# Reading an antibody interface on Anaerobranca YlbF

The binder covers a mostly helical surface of the cell fate regulator YlbF from Anaerobranca, where two stretches of the chain display hydrophobic side chains among charged and polar ones. Nothing here is measured in a lab: all structures and outcomes are computed.

Target sequence: MNIYDKAYELAKSLKELPEYKEYQRLAEIIKKDSNTLEILLDFRKKNYEIQKMQLAGKTVDPKKIEEGKKLYEIIKLNKYANDFLAMEYRLGKIILDLQRILGESIKMEFPVEDITH

Starting antibody Fv: VH: EVQLQESGPSLVKPSQTLSLTCSVTGDSRNIYYWSWIRKFPGNKLEYMGYIDTDDDTGYHPSLKSRISITRDTSKNQYYLQLNSVTTEDTATYYCASLSSAVWGAGTTVTVSS VL: DIVLTQSPATLSVTPGDSVSLSCRASQSVNLFLHWYQQKSHESPRLLIKYASILLSGIPSRFSGSGSGTDFTLSINSVETEDFGMYFCQQVYQNPRTFGGGTKLEIK

Structure prediction before any mutation:
């Protein structure tokens, strides 16, 4: 079995995860509820704005951080939105664990000169 | 940025179908649902309904029997059809994206004989 | 449908005054209330989402408060460009509904 056959088997196993099934179920419910979808999109947009400033090395405006906290509290009032974010977080951890396993399994060490300027 | 513009007839006769087009220009990739809102004479606003990126719709219950919202993704256009109009459907019609707070300029439709 | 009642219908003020506009819901909408401004011959402009979250680009003299059934839009030191119509909107349950509006006019 070649490496790509194994990759497809892994992908199939990922689709059978309870976390993935629940994530997909919640996504379908949320897509039919524009009010729930709106709060999730507002939260994601705010987090993206904050992350973008952090990656650029800029000081994030404290008002943006406070608005993000308010949006998170509003999400907690909506069970489907809250559960969706919880499943998204759990799936994200699984993906990171798989990336770590692959990275630790293959050592691509090659002798190099220490070239520092 | 994203811009919305309504187009269609300014005058429609009673019992006919009102058909309006919302044309979208700019980067709309972060807009997940599109809605139609109307403003009656006397400044009353009514949320008519929406369509999402999966073509699922939600309509105001009072309009459900005669409203249809559709889209054409290849043209980046969104459509409102309102059947069997009366003079009470005279209003300014707006298309809007609620997630980005973007509104079209509005188009005024008069329903009269 | 959730009915939103805005009061007063008209508010006459002098530039520099501070004002409060009221929106009352027929049943609890928790925090799911938005505020819009509409000036003559313009489209509505979203000011505030979820009772109190001011949109980017909206002047800090605007603020919102309230939860449940009673909501307030406050304008600290009204400017000449603030005159026009103000609408509340609930997004708690479908259909989304608007209030009847408050006209802010120069005294």
């Amino acid at each position: 079995m070649n490496i790509y056959d194994k990759a497809y088997e892994l992908a199939k196993s990922l689709k059978e995860l309870p976390e993935y099934k629940e994530y997909q179920r919640l996504a379908e419910i949320i897509k039919k509820d524009s009010n729930t979808l709106e709060i999730l999109l507002d939260f994601r947009k705010k987090n993206y704005e904050i992350q973008k400033m952090q990656l650029a090395g800029k000081t994030v405006d404290p008002k943006k951080i406070e608005e993000g906290k308010k949006l998170y509290e509003i999400i907690k009032l909506n069970k489907y939105a809250n559960d969706f974010l919880a499943m998204e977080y759990r799936l994200g951890k699984i993906i990171l664990d798989l990336q770590r396993i692959l990275g630790e399994s293959i050592k691509m060490e090659f002798p190099v000169e220490d070239i520092t300027h | 940025e994203v811009q919305l513009q309504e187009s269609g007839p300014s005058l429609v006769k009673p019992s006919q179908t009102l058909s309006l087009t919302c044309s979208v220009t700019g980067d709309s990739r972060n807009i997940y649902y599109w809605s139609w809102i109307r403003k009656f004479p006397g400044n009353k606003l009514e949320y008519m309904g929406y369509i999402d990126t999966d073509d699922d719709t939600g309509y105001h219950p009072s309009l459900k029997s005669r409203i249809s919202i559709t889209r054409d993704t290849s043209k980046n256009q969104y459509y409102l059809q309102l059947n069997s109009v009366t003079t009470e459907d005279t209003a300014t019609y707006y298309c809007a994206s609620l997630s980005s707070a973007v509104w079209g300029a509005g188009t005024t439709v008069t329903v009269s004989s | 449908d959730i009915v939103l009642t805005q009061s007063p219908a008209t508010l006459s003020v002098t530039p520099g005054d501070s004002v409060s506009l009221s929106c009352r819901a027929s049943q609890s909408v928790n925090l799911f209330l938005h505020w819009y401004q509409q000036k003559s011959h313009e489209s509505p402009r979203l000011l505030i989402k979820y009772a109190s979250i001011l949109l980017s680009g909206i002047p800090s003299r605007f603020s919102g408060s309230g939860s449940g059934t009673d909501f307030t839009l406050s304008i600290n030191s009204v400017e000449t460009e603030d005159f026009g119509m103000y609408f509340c909107q609930q997004v708690y349950q479908n259909p989304r509904t608007f209030g009847g509006g408050t006209k802010l006019e120069i005294k």

H: and L: mark the binder's heavy and light chains, each numbered sequentially, and unprefixed residues belong to the target. Each design modifies the reference, meaning the best design so far.

## CDR-L2 and the surrounding loops

The first design combines H:D52→E, L:Y50→I, L:L54→Y and L:N94→P. In CDR-L2, L:Y50 lies against I39, D42, L71 and I74, hydrogen bonding to D42 and the I39 backbone, while the other three only graze the target. Predicted binding is far worse than the reference's. H:E52 gains a salt bridge to K32, but L:I50 keeps only I39 and I74. Losing the tyrosine's reach and hydroxyl is a plausible cause, though it isn't isolated.

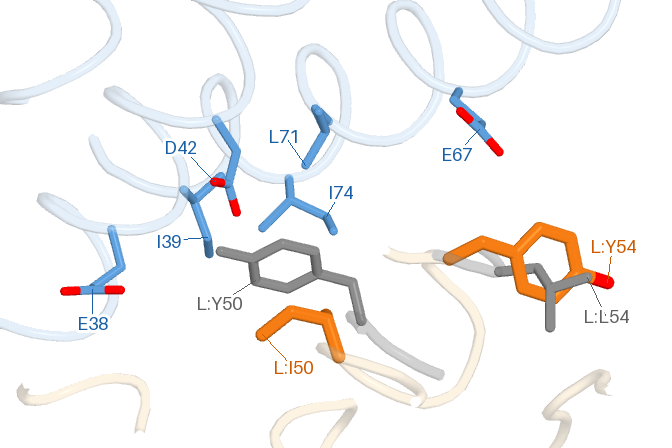
L:Y50→I and L:L54→Y near I39, D42, E67, L71 and I74, with old side chains gray, new ones orange and target residues blue. Each close-up shows one of several predicted models, with close polar atoms joined by dashes; some don't hold up in repeat predictions, and the text doesn't count them.

Next come H:D56→E, L:I53→L, L:N94→S and L:R96→Y. L:I53 rests on E67, K70 and L71, and L:R96 in CDR-L3 hydrogen bonds to N35 and pairs with E38. The other two make glancing contact. We'd expect much weaker binding than the reference's. The complex can't be modelled reliably, but tyrosine could not replace the arginine's salt bridge.

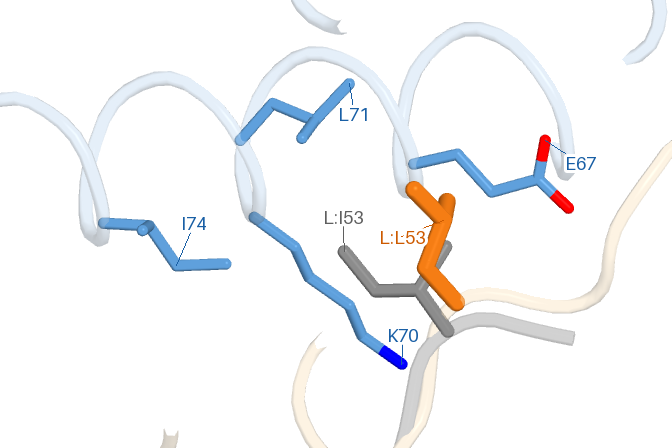
L:I53→L beside E67, K70, L71 and I74.

H:Y32→I, L:L31→P, L:K49→M and L:Y50→R replace residues touching, respectively, L41, the I74/L77 pair, the acidic E38/D42 pair and the patch around I39. Predicted binding suffers badly. No dependable pose emerges, so blame is uncertain, although methionine removes the framework lysine's charge opposite those acids.

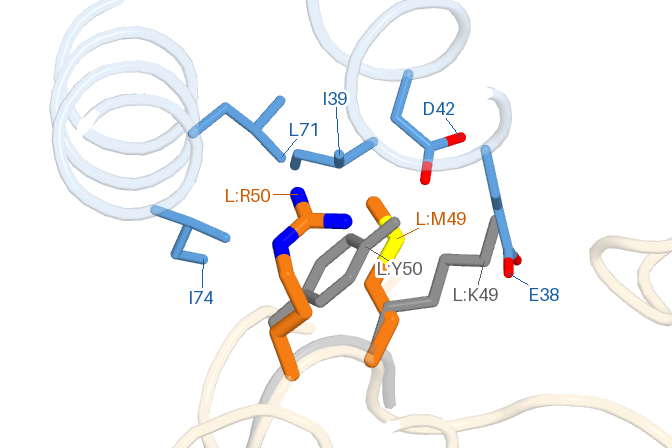
L:Y50→R and L:K49→M laid onto the earlier design's pose, near E38, I39, D42, L71 and I74.

Now take H:Y32→W, L:H34→A, L:S52→D and L:L54→F. H:Y32 leans on L41, and the others just brush E38, K70 and E67, respectively. This form is predicted to perform on a par with the reference, which stays. H:W32 adds L37, L:D52 pairs with K70, and L:F54 reaches K46, K63 and E67, while L:A34 loses touch. Extra contacts evidently don't guarantee a gain.

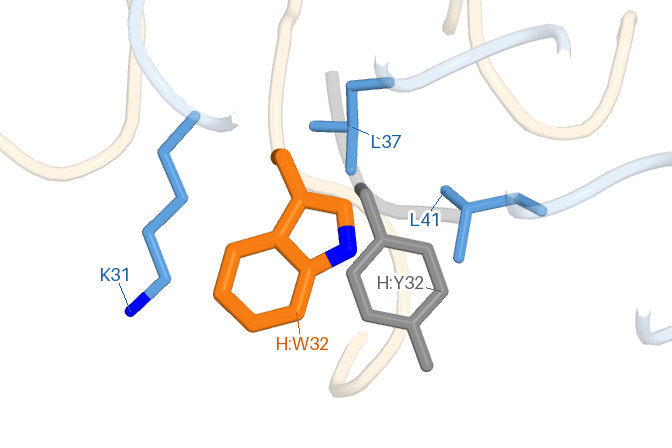
H:Y32→W near K31, L37 and L41.

## CDR-L1, CDR-H1 and CDR-L3

L:N30→Q lengthens a CDR-L1 side chain that skims L77. The result is a tighter predicted binder and becomes the reference. The glutamine still only skims L77, so its contacts don't explain the gain.

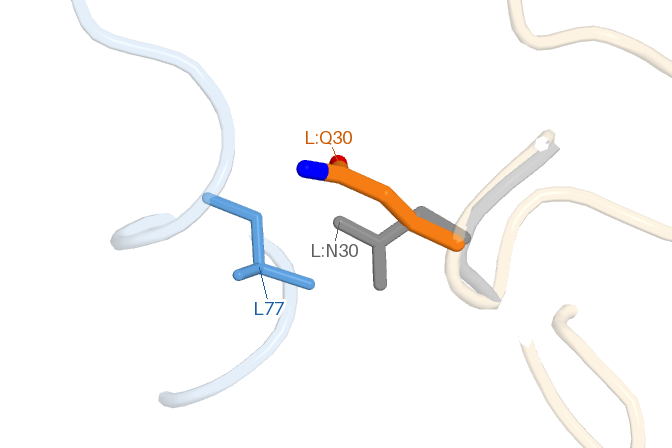
L:N30→Q beside L77.

Next door, L:L31→Y replaces a leucine nestled against I74 and L77. Modelled binding is worse than the reference's. The tyrosine keeps only I74, and L:F32 also loses L77, although L:Q30 moves onto it. A large ring probably fits this hydrophobic spot less well than leucine.

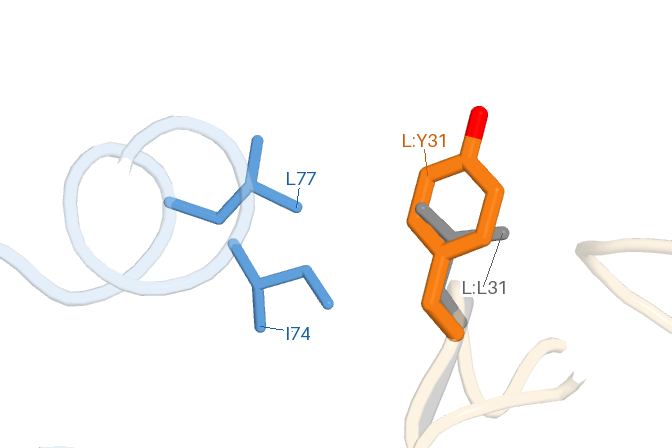
L:L31→Y beside I74 and L77.

Another design joins H:Y32→W, H:Y33→E, H:Y50→E and L:V91→R. H:Y32 touches L41, and H:Y33 covers S34 and L37. H:Y50 meets S34, and these last two tyrosines hydrogen bond to the K31 and K32 backbones, respectively. The L:V91 backbone bonds to N35. We'd expect weaker binding than the reference's. H:W32 adds L37 and L:R91 pairs with E38, but both glutamates largely disengage, suggesting that lost aromatic packing may outweigh the additions.

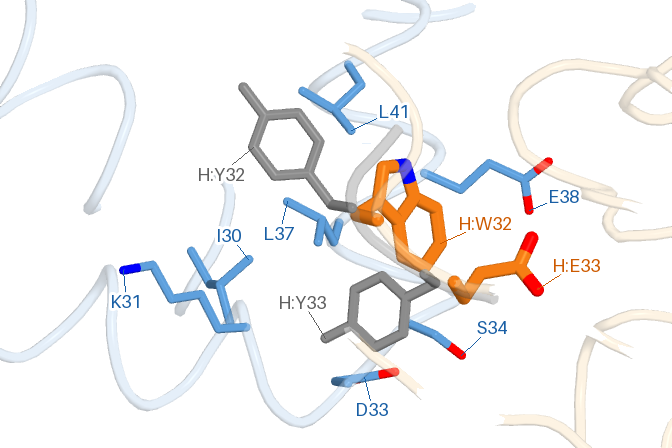
H:Y32→W and H:Y33→E near K31, S34, L37 and L41.

L:V91→F changes only that CDR-L3 residue bonded to N35. Predicted binding suffers. The backbone bond survives and the ring meets N35 and E38, but H:D54 loses its K31 salt bridge and L:L31 loses I74. The bulk may shift the whole Fv.

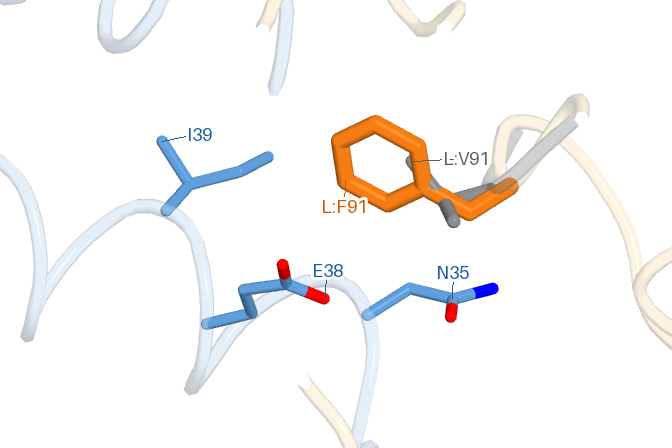
L:V91→F near N35, E38 and I39.

## The heavy-chain loops around target K31

H:Y33→F comes with L:F32→N, L:L54→I and L:Q93→S. H:Y33 meets K31, S34 and L37, L:F32 covers I39, I74 and L77, and the other two are marginal. This form is predicted to perform about as well as the reference, which stays. H:F33 retains S34 and L37, whereas L:N32 makes little contact. Surprisingly, the L:F32 ring seems dispensable in this combination.

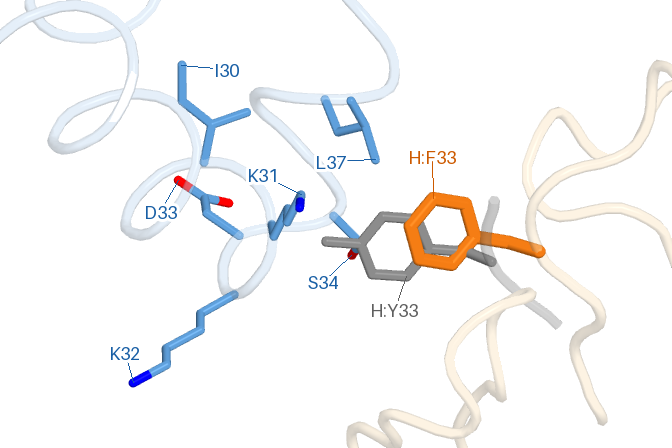
H:Y33→F near K31, S34 and L37.

H:D52→N neutralizes a CDR-H2 aspartate that grazes K31. It yields a tighter predicted binder, which is carried forward as the reference. The asparagine hydrogen bonds to the K31 backbone, and L:Q30 settles against L77. Unlike a carboxylate, an amide can donate a hydrogen bond, which may explain the gain.

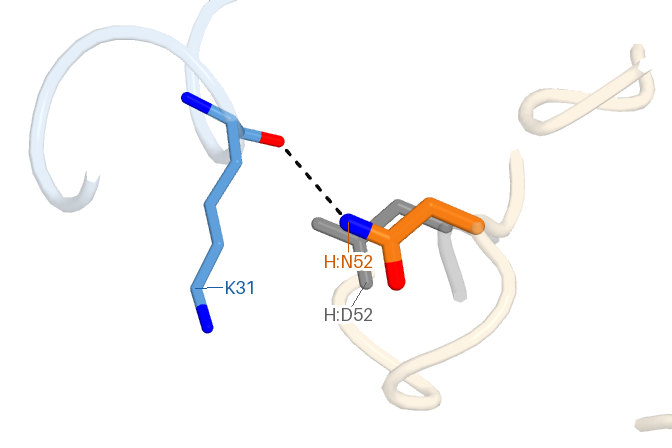
H:D52→N beside K31.

H:Y33→F alone removes the hydroxyl from the ring that covers S34 and L37 and bonds to the K31 backbone. Predicted binding is on par with the reference's, so it isn't kept. The packing persists without that bond, suggesting the ring matters more than the hydroxyl.

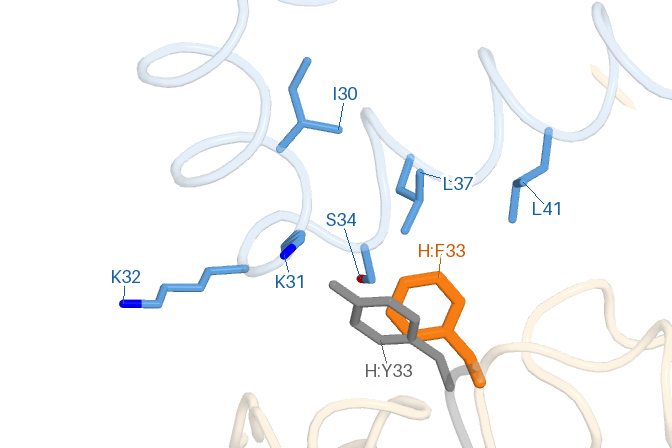
H:Y33→F near K31, S34, L37 and L41.

Then come H:Y33→D, H:Y50→L, L:L31→I and L:R96→H. The tyrosines line the stretch around S34, the leucine meets I74 and L77, and the arginine holds N35 and E38. We'd expect far weaker binding than the reference's. With no trustworthy pose, I can only suspect the combined loss of rings and positive charge.

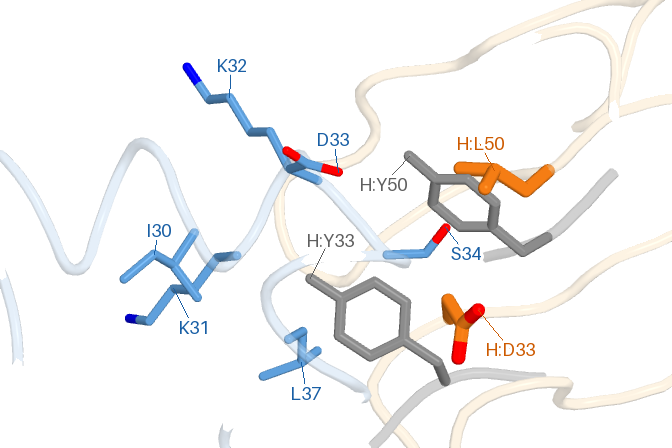
H:Y33→D and H:Y50→L near K31, K32, S34 and L37.

## The rim and the central aromatics

L:Q30→G removes the side chain now resting on L77. Predicted binding suffers. Glycine makes no lasting contact, and L:F32 loses I39. Since glutamine also beats asparagine, reach may matter here, though glycine could additionally loosen the loop.

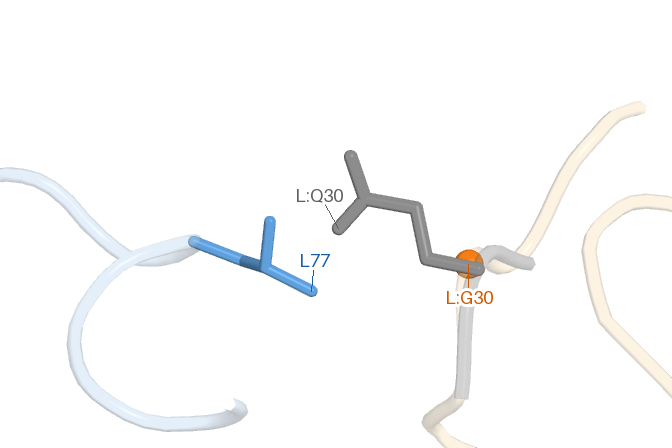
L:Q30→G beside L77.

H:Y33→A, H:L98→Q, L:L31→F and L:Y50→H alter both chains' packing: the heavy residues both touch S34, and the light residues both touch I74, among others. This form is predicted to perform far worse than the reference. Its placement is too uncertain to read, but disturbing both patches together probably leaves little to anchor it.

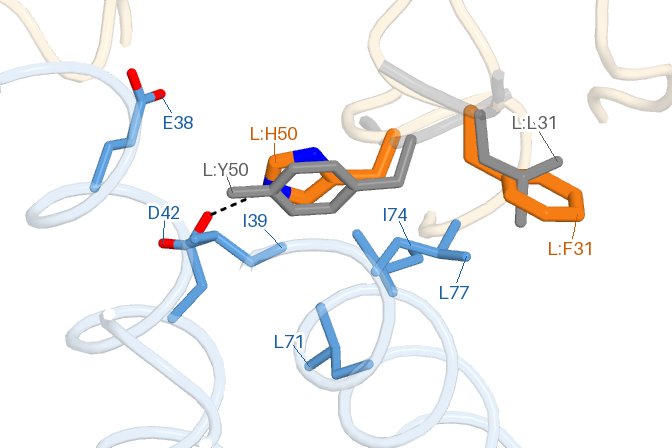
L:Y50→H and L:L31→F near I39, D42, L71, I74 and L77.

L:Y92→V shrinks a CDR-L3 residue that only brushes N35. The result is predicted to bind as tightly as the reference, which stays. Valine brushes N35 too, so the ring apparently contributes little.

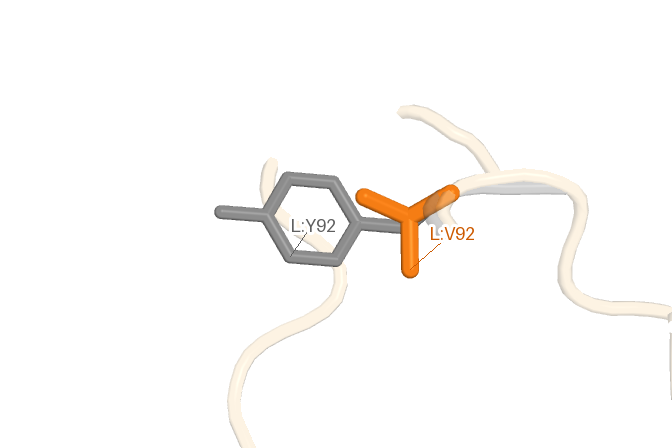
L:Y92→V, with no target residue close enough to draw.

H:A101→G trims a CDR-H3 residue with no persistent target contact. Modelled binding is on par with the reference's, and the reference is retained. Glycine stays clear as well, and a new hydrogen bond from L:H34 to E38 brings no evident benefit.

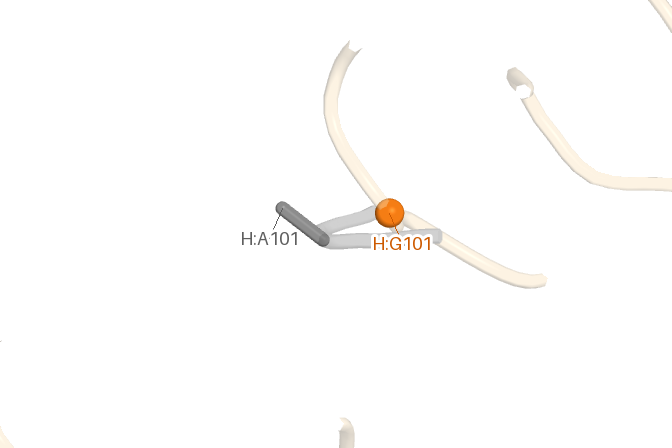
H:A101→G, with no target residue near enough to show.

H:Y33→F, H:A101→G and L:Y92→V now appear together with L:V29→I. Only H:Y33 has substantial contact, at K31, S34 and L37. We'd expect stronger binding, and this becomes the reference. H:F33 spreads over K31, K32, D33, S34 and L37, and L:H34 bonds to E38, while L:I29 stays off the target. Three of these substitutions are neutral alone and L:V29→I is never isolated, so the gain could come from it or from the combination.

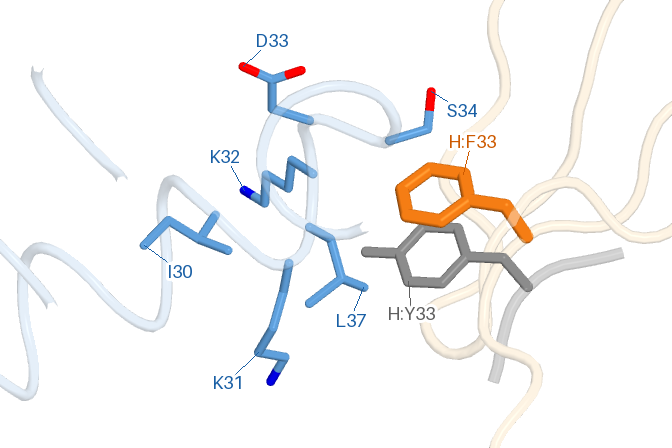
H:Y33→F near K31, K32, D33, S34 and L37.

L:L31→I, L:F32→Y, L:Y50→I and L:R96→T replace three residues clustered on I74 and the arginine paired with E38. Predicted binding suffers severely. No reliable pose is available, but the design repeats the loss of L:Y50 and L:R96 seen in other large drops.

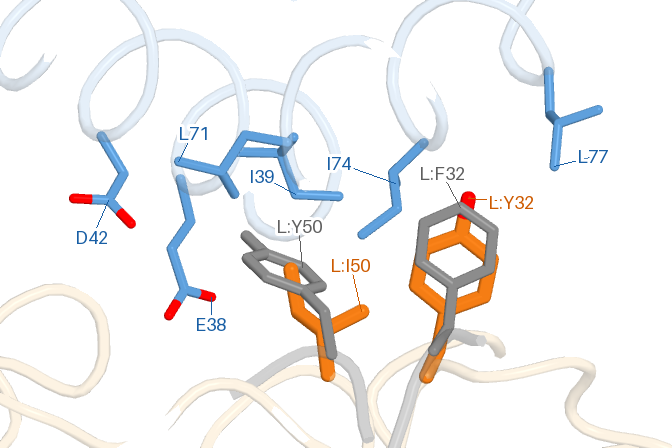
L:Y50→I and L:F32→Y near I39, D42, L71, I74 and L77.

## The whole interface

The best design carries H:Y33→F, H:D52→N, H:A101→G, L:V29→I, L:N30→Q and L:Y92→V. It has a confidently modelled interface and is predicted to bind far better than the start.

Final sequence: VH: EVQLQESGPSLVKPSQTLSLTCSVTGDSRNIYFWSWIRKFPGNKLEYMGYINTDDDTGYHPSLKSRISITRDTSKNQYYLQLNSVTTEDTATYYCASLSSGVWGAGTTVTVSS VL: DIVLTQSPATLSVTPGDSVSLSCRASQSIQLFLHWYQQKSHESPRLLIKYASILLSGIPSRFSGSGSGTDFTLSINSVETEDFGMYFCQQVVQNPRTFGGGTKLEIK

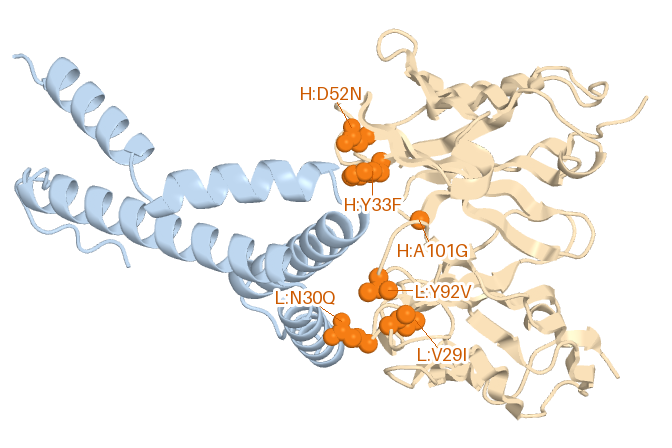
The final complex, with the target pale blue, the binder pale orange and side chains that differ from the start as orange spheres.

On the hydrophobic patch of I39, L71, I74 and L77, the predictions favor tyrosine at L:Y50, which also bonds to D42, leucine at L:L31 and glutamine at L:Q30, with L:I53 alongside. Opposite E38 and D42, they favor keeping the positive charges of L:K49 and L:R96. Every design replacing L:Y50, L:K49 or L:R96 drops sharply, though always with other substitutions present.

Around K31, S34 and L37, the predictions favor an aromatic ring at H:F33, with or without a hydroxyl, and a neutral amide at H:N52. They disfavor bulk at L:L31 or L:V91, glycine at L:Q30, and combinations that trade the heavy-chain rings for small or acidic side chains.